# Mutational analysis of a minibinder against an archaeal thioredoxin-like protein

The target was a thioredoxin-like fold domain-containing protein from Archaea.

Target sequence: MNVTFFKSKDCPQCPRAQQVLEETIEELGADISVRYVDISTQDGRIEALNSMVMNTPSLVVEEEVYGKDYLLDKSRLKEILAV

Starting minibinder sequence: NKKKISMSVKEQVEFLENAAEDFLEEKGEEVKKEIEMIEMLLEVLIEVFIEKLKESYDSEELLEELESIRKRLKQKILKDFVLFVINRFKELIQ

The predicted pose of the binder on its target:
């Protein structure tokens, strides 16, 4: 399973969201590959536009965008990553 | 035919903001939910203009970069906006 995590430089919640994501993947023991995109770069902003990502932190799983409400809540994050 | 463009940063931003305004007006009310995407893309285009028109860059390099961005975008409304900008810029430099 491949997922994309969108972050930026001026994002106070991005470090915590990344930590929760990485911990959740480890706890699930799942074969999940995370690609990291920094929307502070031009290329990252174009990728964000293509994924309909307007803010950070965001996680894209199978073309669905999940925001901080999921990324700061392990239980909800497990629901989208276990399938 | 290479042409050098003399536009201040203010003029470049104004050109792009006016293009965005005209594009959104042409598309009507149903693009309100896409306004945020156009604004984010506008920020990208402003950076490209400033970079490519700084000093000796000619309009052909700017147009090539705009076309490259248009090809990379997946959303039709975003591709259409970049094309709108390209066409407006071509009119400006004639």
């Amino acid at each position: 399973m491949n997922v994309t995590f969108f972050k930026s430089k001026d994002c106070p919640q991005c470090p915590r969201a990344q930590q929760v994501l990485e911990e959740t993947i480890e706890e699930l023991g799942a074969d999940i590959s995370v690609r990291y995109v920094d929307i502070s770069t031009q290329d990252g902003r174009i990728e964000a536009l293509n994924s309909m990502v307007m803010n950070t932190p965001s996680l894209v799983v199978e073309e669905e965008v999940y925001g901080k409400d999921y990324l700061l809540d392990k239980s909800r994050l497990k629901e989208i990553l276990a399938v | 035919n290479k042409k050098k463009i003399s536009m201040s940063v203010k003029e470049q931003v104004e050109f792009l903001e006016n293009a965005a305004e005209d594009f959104l007006e042409e598309k009507g009310e149903e693009v309100k939910k896409e306004i945020e995407m156009i604004e984010m893309l506008l920020e990208v285009l402003i950076e490209v203009f400033i970079e490519k028109l700084k000093e000796s860059y000619d309009s052909e390099e700017l147009l090539e970069e705009l076309e490259s961005i248009r090809k990379r975008l997946k959303q039709k409304i975003l591709k259409d906006f970049v094309l709108f900008v390209i066409n407006r810029f071509k009119e400006l430099i004639q």

All structures and binding effects described here were predicted by computation, and none was measured experimentally.

## The surface around target Leu49

Candidate 1 introduced E36K/L73F into the starting design, which served as the reference. Binder Glu36, in helix 2, had rested against target Met54, and binder Leu73, in the loop after helix 3, against target Leu49. The candidate ranked worse and was set aside. Lys36 still met Met54, and Phe73 reached target Ile46 as well as Leu49. These contacts did not explain the decline, which could have come from either the charge reversal or the bulkier ring.

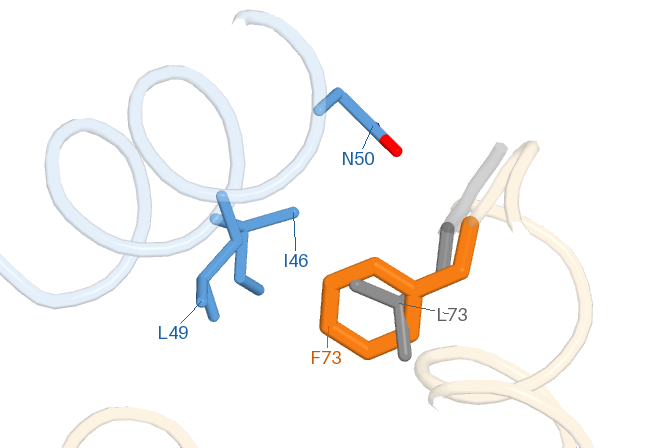
Binder mutation L73F, with the old side chain in gray, the new one in orange, and target Ile46, Leu49 and Asn50 in blue. These views use one predicted model apiece and draw its polar contacts as dashes; the text counts only contacts that most of the models share.

Candidate 2 carried R72Q/L73S/L78I. Binder Arg72, in helix 3, had formed a salt bridge with target Asp43, lain against Ile46 and made a backbone hydrogen bond to Asn50. Binder Leu73 and Leu78, the latter in helix 4, had both contacted target Leu49. The combination was predicted to be strongly deleterious. No reliable bound arrangement emerged, possibly because a small polar serine and a reshaped side chain at position 78 left Leu49 poorly covered.

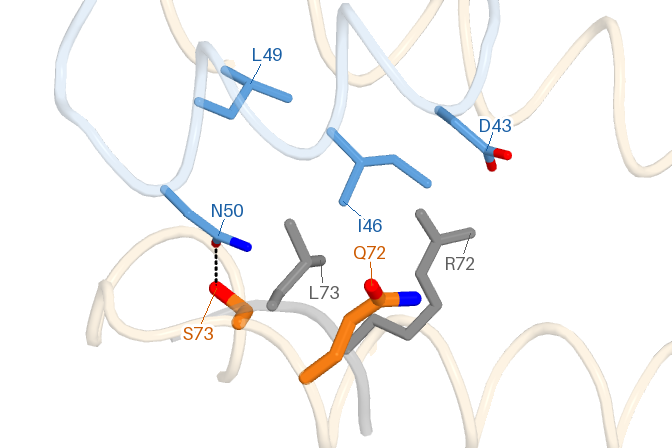
Binder mutations R72Q/L73S with target Asp43, Ile46, Leu49 and Asn50.

In candidate 3, M37V/M40W replaced two helix 2 methionines. Binder Met37 had touched target Met52 and Met54, and binder Met40 had touched target Arg45 and Leu49. The modelled interface deteriorated. Val37 kept both partners, and Trp40 spread across target Ile39, Arg45, Ala48, Leu49, Val53 and Met54, but binder Val44 lost contact with target Gln42. The large indole may have shifted helix 2, offsetting its broader coverage.

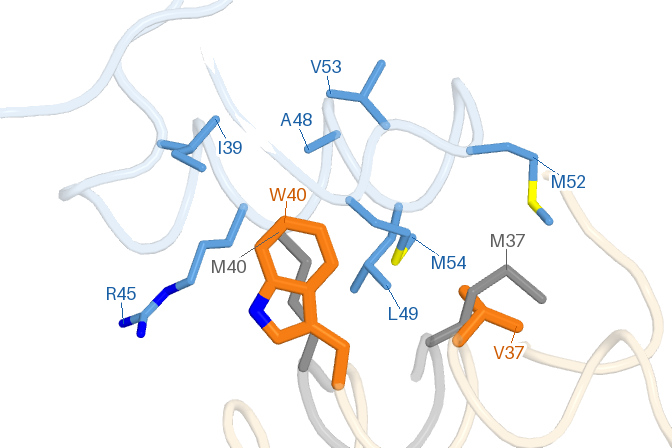
Binder mutations M37V/M40W among target residues including Arg45, Leu49, Met52 and Met54.

Candidate 4, L73A/L78I, altered two binder leucines that had lain against target Leu49. It ranked far worse. Ala73 only grazed target Asn50, and Ile78 scarcely reached Leu49. Binder Gln75 gained a hydrogen bond to the Asn50 backbone, but binder Val44 and Arg72 lost their packing against target Gln42 and Ile46, respectively. Thinner hydrophobic cover over Leu49 was the likely cause, although the two mutations could not be separated.

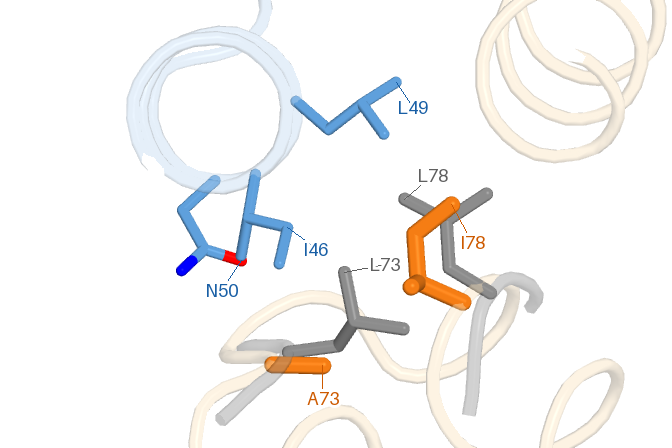
Binder mutations L73A/L78I beside target Ile46, Leu49 and Asn50.

## Binder helices 2 and 3 and the adjoining loop

Candidate 5 shortened two acidic side chains through E36D/E47D. Binder Glu36 had contacted target Met54, while Glu47, further along helix 2, had formed a salt bridge with target Arg45. The pair was predicted to be neutral and was not retained. Asp47 preserved the salt bridge, whereas Asp36 nearly lost touch with Met54, suggesting that packing at position 36 contributed little.

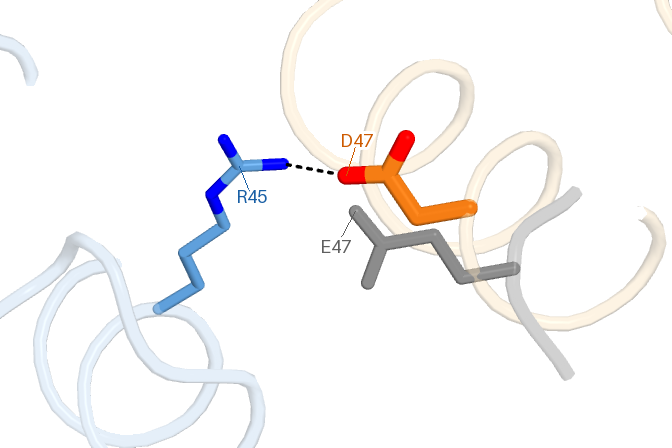
Binder mutation E47D with target Arg45.

Candidate 6 combined E36Y/L41F/R72H. Binder Glu36 had met target Met54, Leu41 of helix 2 had met target Leu49, and Arg72 had engaged target Asp43, Ile46 and Asn50. The candidate ranked far below the reference. It could not be placed on the target with confidence, so its contacts were unknown. The three rings may have been difficult to accommodate, but none could be singled out.

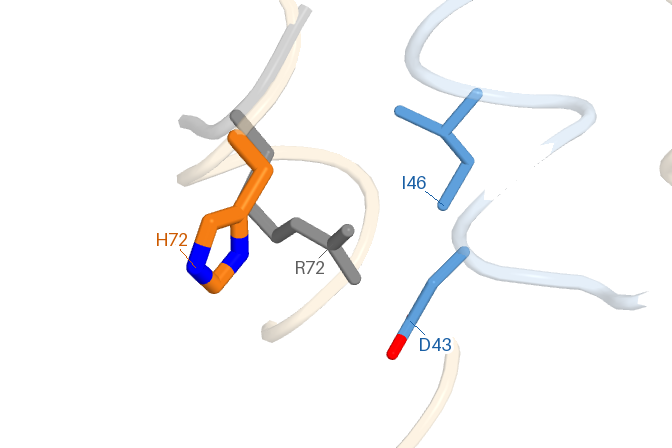
Binder mutation R72H near target Asp43 and Ile46.

The mutations in candidate 7 were I69M/Q75L. Binder Ile69, in helix 3, had leaned on target Ile46, and the binder loop residue Gln75 on target Met52. The ranking was essentially unchanged, and the reference was kept. Met69 maintained the Ile46 contact, which binder Leu73 now shared, while Leu75 only brushed target Leu49, Asn50 and Met52. Position 69 appeared to tolerate another hydrophobic side chain of similar size.

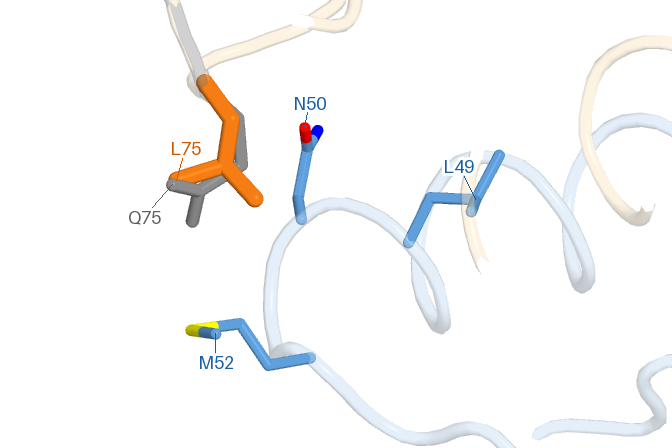
Binder mutation Q75L with target Leu49, Asn50 and Met52.

Candidate 8 carried M37N/Q75S. Binder Met37 had lain against target Met52 and Met54, and binder Gln75 against Met52. This pair was predicted to be deleterious. Asn37 contacted target Leu49 and Met54, and Ser75 made only marginal contact with target Asn50, so neither covered Met52. A polar amide probably suited this methionine-rich patch less well than a flexible hydrophobic chain did.

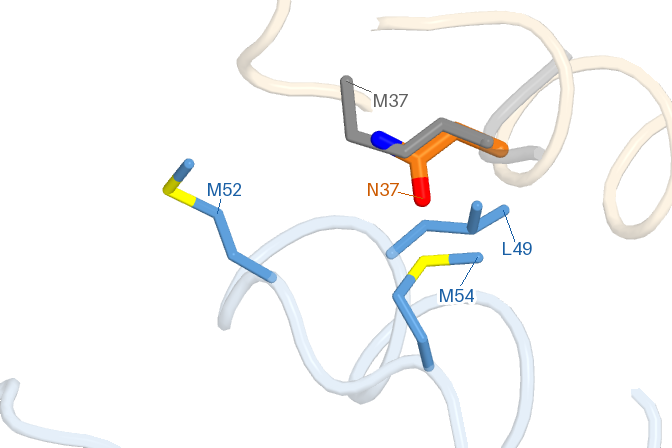
Binder mutation M37N facing target Leu49, Met52 and Met54.

In candidate 9, L41Y/K74R changed binder Leu41, which had contacted target Leu49, and the loop residue Lys74, which had rested on target Asn50 and made a backbone hydrogen bond to it. The result ranked far worse, and no dependable complex was predicted. As in candidate 6, an aromatic residue occupied position 41, suggesting limited room beside Leu49, although both candidates carried other mutations.

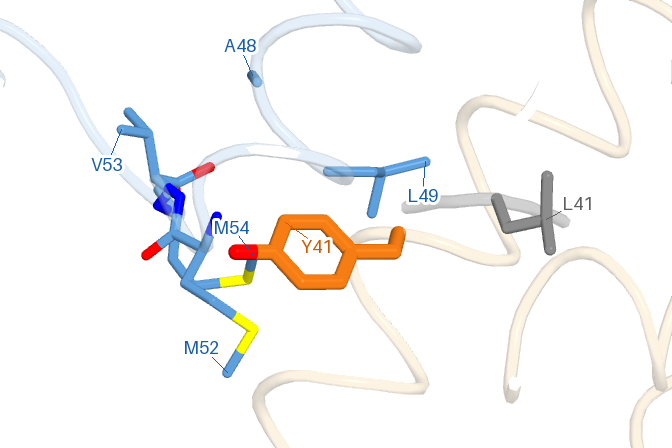
Binder mutation L41Y, superimposed on the earlier design's pose, with target Ala48, Leu49, Met52, Val53 and Met54.

## The target helix from Gln42 to Asn50

Candidate 10 introduced E47S/E65K/R72Q. Binder Glu47 and Arg72 had formed salt bridges with target Arg45 and Asp43, respectively, and Arg72 had also engaged target Ile46 and Asn50. Binder Glu65, in helix 3, had only skimmed target Gln42. The modelled interface improved, and this candidate became the reference.

Ser47 lay against Gln42 and hydrogen-bonded to it, Lys65 lightly touched Gln42 and Asp43, and Gln72 kept the backbone hydrogen bond to Asn50. Elsewhere, binder Glu51 gained a hydrogen bond to Gln42, while binder Glu43 and Val44 gained contacts with Arg45 and Ile46, respectively. The small serine may have let helix 2 settle around Gln42, whose amide can both donate and accept hydrogen bonds, outweighing the lost salt bridges. The gain could not be assigned to any one mutation.

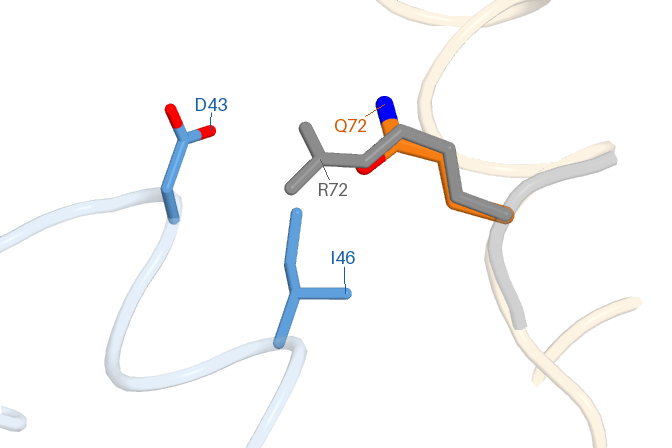
Binder mutation R72Q with target Asp43 and Ile46.

Candidate 11 applied E51V/Q72N/K74E to the new reference. Binder Glu51, in helix 2, had hydrogen-bonded to target Gln42, and binder Gln72 and Lys74 had made backbone hydrogen bonds to target Asn50. The set was predicted to be strongly deleterious. Asn72 and Glu74 preserved the Asn50 interactions, but Val51 had no stable partner. Binder Met37, Glu43 and Val44 also parted from target Leu49, Arg45 and Gln42, respectively. Valine's side chain cannot hydrogen-bond, and losing that link may have loosened helix 2.

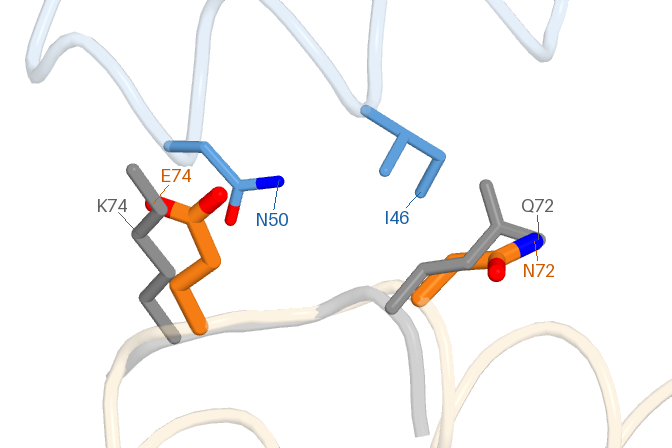
Binder mutations Q72N/K74E beside target Ile46 and Asn50.

Candidate 12, E51Y/Q72T, again replaced binder residues that had hydrogen-bonded to target Gln42 and Asn50. It ranked worse than the reference. Thr72 retained the backbone bond, but Tyr51 made no lasting contact. Binder Val44 and Ser47 no longer packed against Gln42, and binder Glu43 left target Arg45. This pattern was consistent with Glu51 helping to hold helix 2 in place.

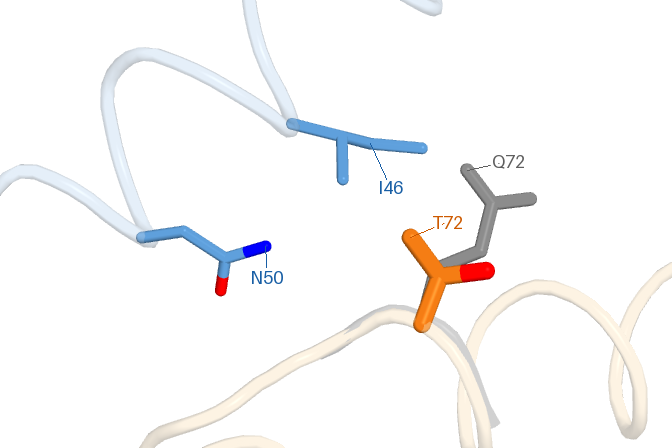
Binder mutation Q72T with target Ile46 and Asn50.

Candidate 13 placed M40E/V44Y in helix 2. In the reference, binder Met40 had contacted target Arg45, Leu49 and Met54, and binder Val44 had nestled among target Gln42, Arg45 and Ile46. The modelled interface deteriorated sharply. Glu40 formed a salt bridge with Arg45 and kept Met54 but not Leu49, while Tyr44 kept only Arg45 and Ile46. Binder Lys65 gained a hydrogen bond to Gln42, but binder Ser47 lost its hold on that residue, as did Glu43 on Arg45. The bulky tyrosine may have wedged the helices apart.

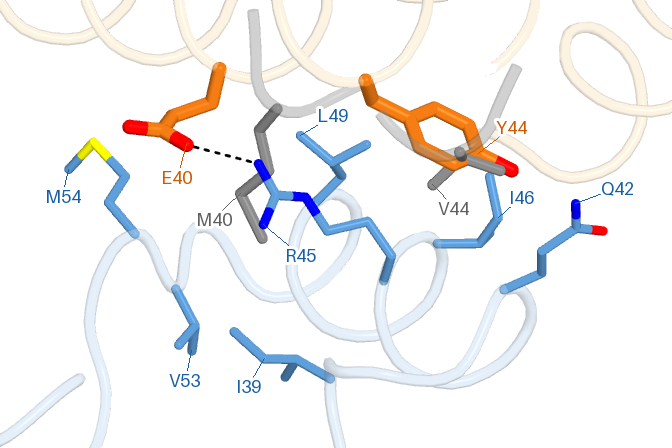
Binder mutations M40E/V44Y among target residues including Gln42, Arg45, Ile46, Leu49 and Met54.

In candidate 14, E51K/Q72F replaced binder Glu51, the partner of target Gln42, and binder Gln72, the partner of target Asn50. This combination ranked far worse. Phe72 kept the backbone hydrogen bond and added packing against target Ile46, but Lys51 found no consistent partner. The hydrogen bond from binder Ser47 to Gln42 disappeared, as did the contacts of binder Met37 with target Leu49 and binder Glu43 with target Arg45. Disruption around Gln42 again offered a plausible explanation.

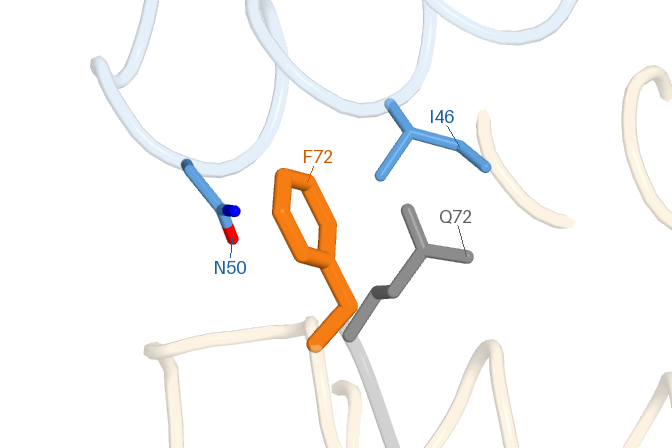
Binder mutation Q72F near target Ile46 and Asn50.

Candidate 15 carried M40K/V48I, both in helix 2. Binder Met40 had covered target Arg45, Leu49 and Met54, and binder Val48 had touched target Gln42. A strongly deleterious effect was predicted, with no reliable binding mode. Repulsion between Lys40 and Arg45 was one possible cause, and crowding of Gln42 by Ile48 was another.

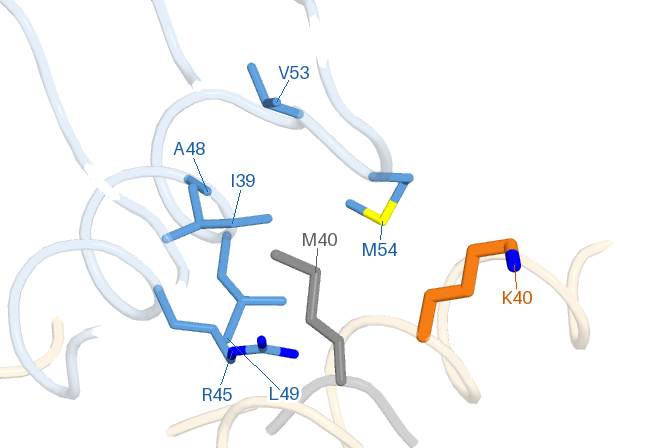
Binder mutation M40K, superimposed on the earlier design's pose, with target residues including Arg45, Leu49 and Met54.

Candidate 16 combined S47N/L73Q. Binder Ser47 had packed against and hydrogen-bonded to target Gln42, while binder Leu73 had contacted target Leu49. The candidate ranked far worse, and its placement was too uncertain for contacts to be assigned. As in candidates 2 and 4, position 73 had lost a large hydrophobic side chain, although the longer Asn47 might also have disturbed the fit at Gln42.

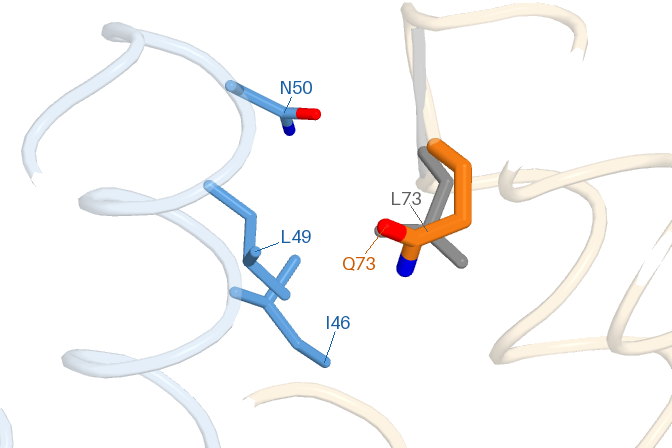
Binder mutation L73Q with target Ile46, Leu49 and Asn50.

## The target loop at Met52 and Met54 and its neighbors

Candidate 17 introduced E36A/Q75S. Binder Glu36 had only grazed target Met54 in this reference, and binder Gln75 had rested on target Met52. The mutations were predicted to be neutral and were not carried forward. Ala36 had no persistent contact, and Ser75 just reached target Asn50. Binder Met37 and Ser47 lost packing against target Leu49 and Gln42, respectively. Both replaced side chains appeared dispensable, which pointed to M37N as the likelier liability in candidate 8.

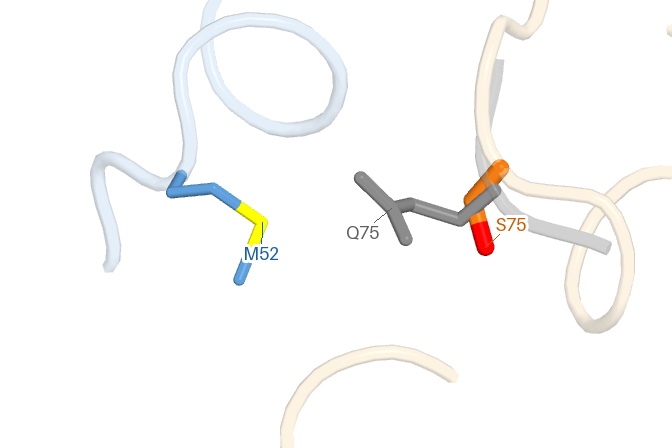
Binder mutation Q75S beside target Met52.

Candidate 18 carried K33F/M40Q in helix 2. Binder Lys33 had lain against target Met52, and binder Met40 against target Arg45, Leu49 and Met54. The pair was predicted to be beneficial, and the candidate became the reference.

Phe33 contacted both Met52 and Met54. Gln40 packed against Arg45 and Met54 and hydrogen-bonded to Arg45 and to the Met54 backbone. Binder Glu36 regained its packing against Met54, whereas binder Glu43 lost its packing and salt bridge with Arg45, and binder Leu73 drew away from Leu49. Aromatic rings pair favorably with methionine, and a neutral amide can bridge an arginine and an exposed backbone, so either mutation or both may have supplied the gain.

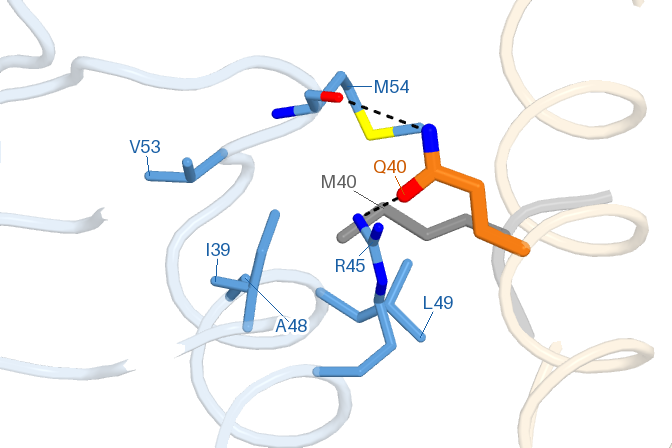
Binder mutation M40Q among target residues including Arg45, Leu49, Val53 and Met54.

Candidate 19 added S6G/E43L/L73F to that reference. Binder Ser6, in a loop, and Glu43, in helix 2, had lacked stable target contacts, and Leu73 had only brushed target Ile46 and Asn50. The modelled interface deteriorated. Gly6 remained unengaged, Leu43 met target Arg45, and Phe73 met target Ile46 and Leu49. However, binder Gln40 lost its hydrogen bond to the target Met54 backbone, and binder Glu36 and Val44 parted from target Met54 and Gln42, respectively. The new packing may have displaced helix 2. L73F had also accompanied a decline in candidate 1, but was never tested alone.

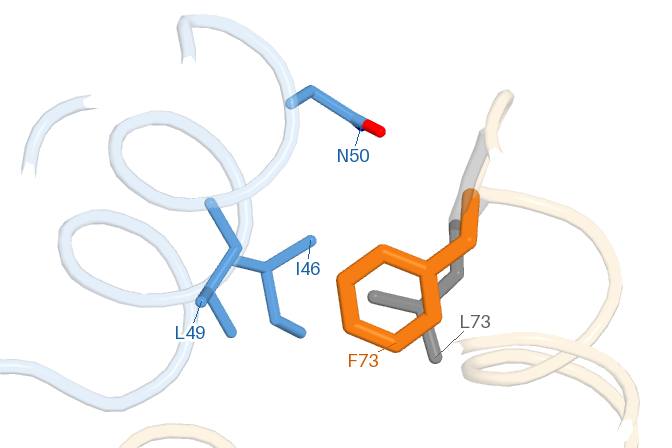
Binder mutation L73F with target Ile46, Leu49 and Asn50.

## The interface as a whole

Candidate 18 was the best design overall. It carried K33F/M40Q/E47S/E65K/R72Q, ranked far better than the starting design and had a confidently predicted interface.

Final sequence: NKKKISMSVKEQVEFLENAAEDFLEEKGEEVKFEIEMIEQLLEVLISVFIEKLKESYDSEELLEKLESIRKQLKQKILKDFVLFVINRFKELIQ

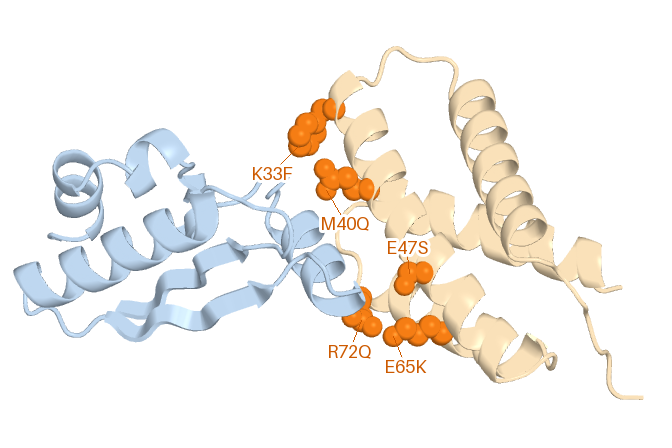
The final complex, with the target in pale blue, the binder in pale orange and the side chains that differ from the start as orange spheres.

The predictions favored a binder whose helix 2 carried most of the interface, although preferences at single positions were inferred from mutations made in groups. Target Met52, Met54 and Leu49 were best matched by hydrophobic binder residues: an aromatic ring at 33, methionine at 37 and leucines at 41 and 78, with leucine also kept nearby at 73. Target Ile46 suited a compact valine at binder position 44 and either isoleucine or methionine at 69.

At polar sites, the predictions favored well-placed hydrogen bonds over salt bridges. Binder Gln40 linked target Arg45 to the Met54 backbone, binder Ser47 and Glu51 held target Gln42 with Val48 alongside, and binder positions 72 and 74 made backbone hydrogen bonds to target Asn50. Binder positions 36 and 75 tolerated smaller side chains.

The predictions argued against aromatic residues at binder positions 40, 41, 44 and 73, a charge at 40, small or polar residues at 37 and 73, and replacement of Glu51. Added contact did not improve the ranking when it came at the expense of the fit of helix 2 against target Gln42.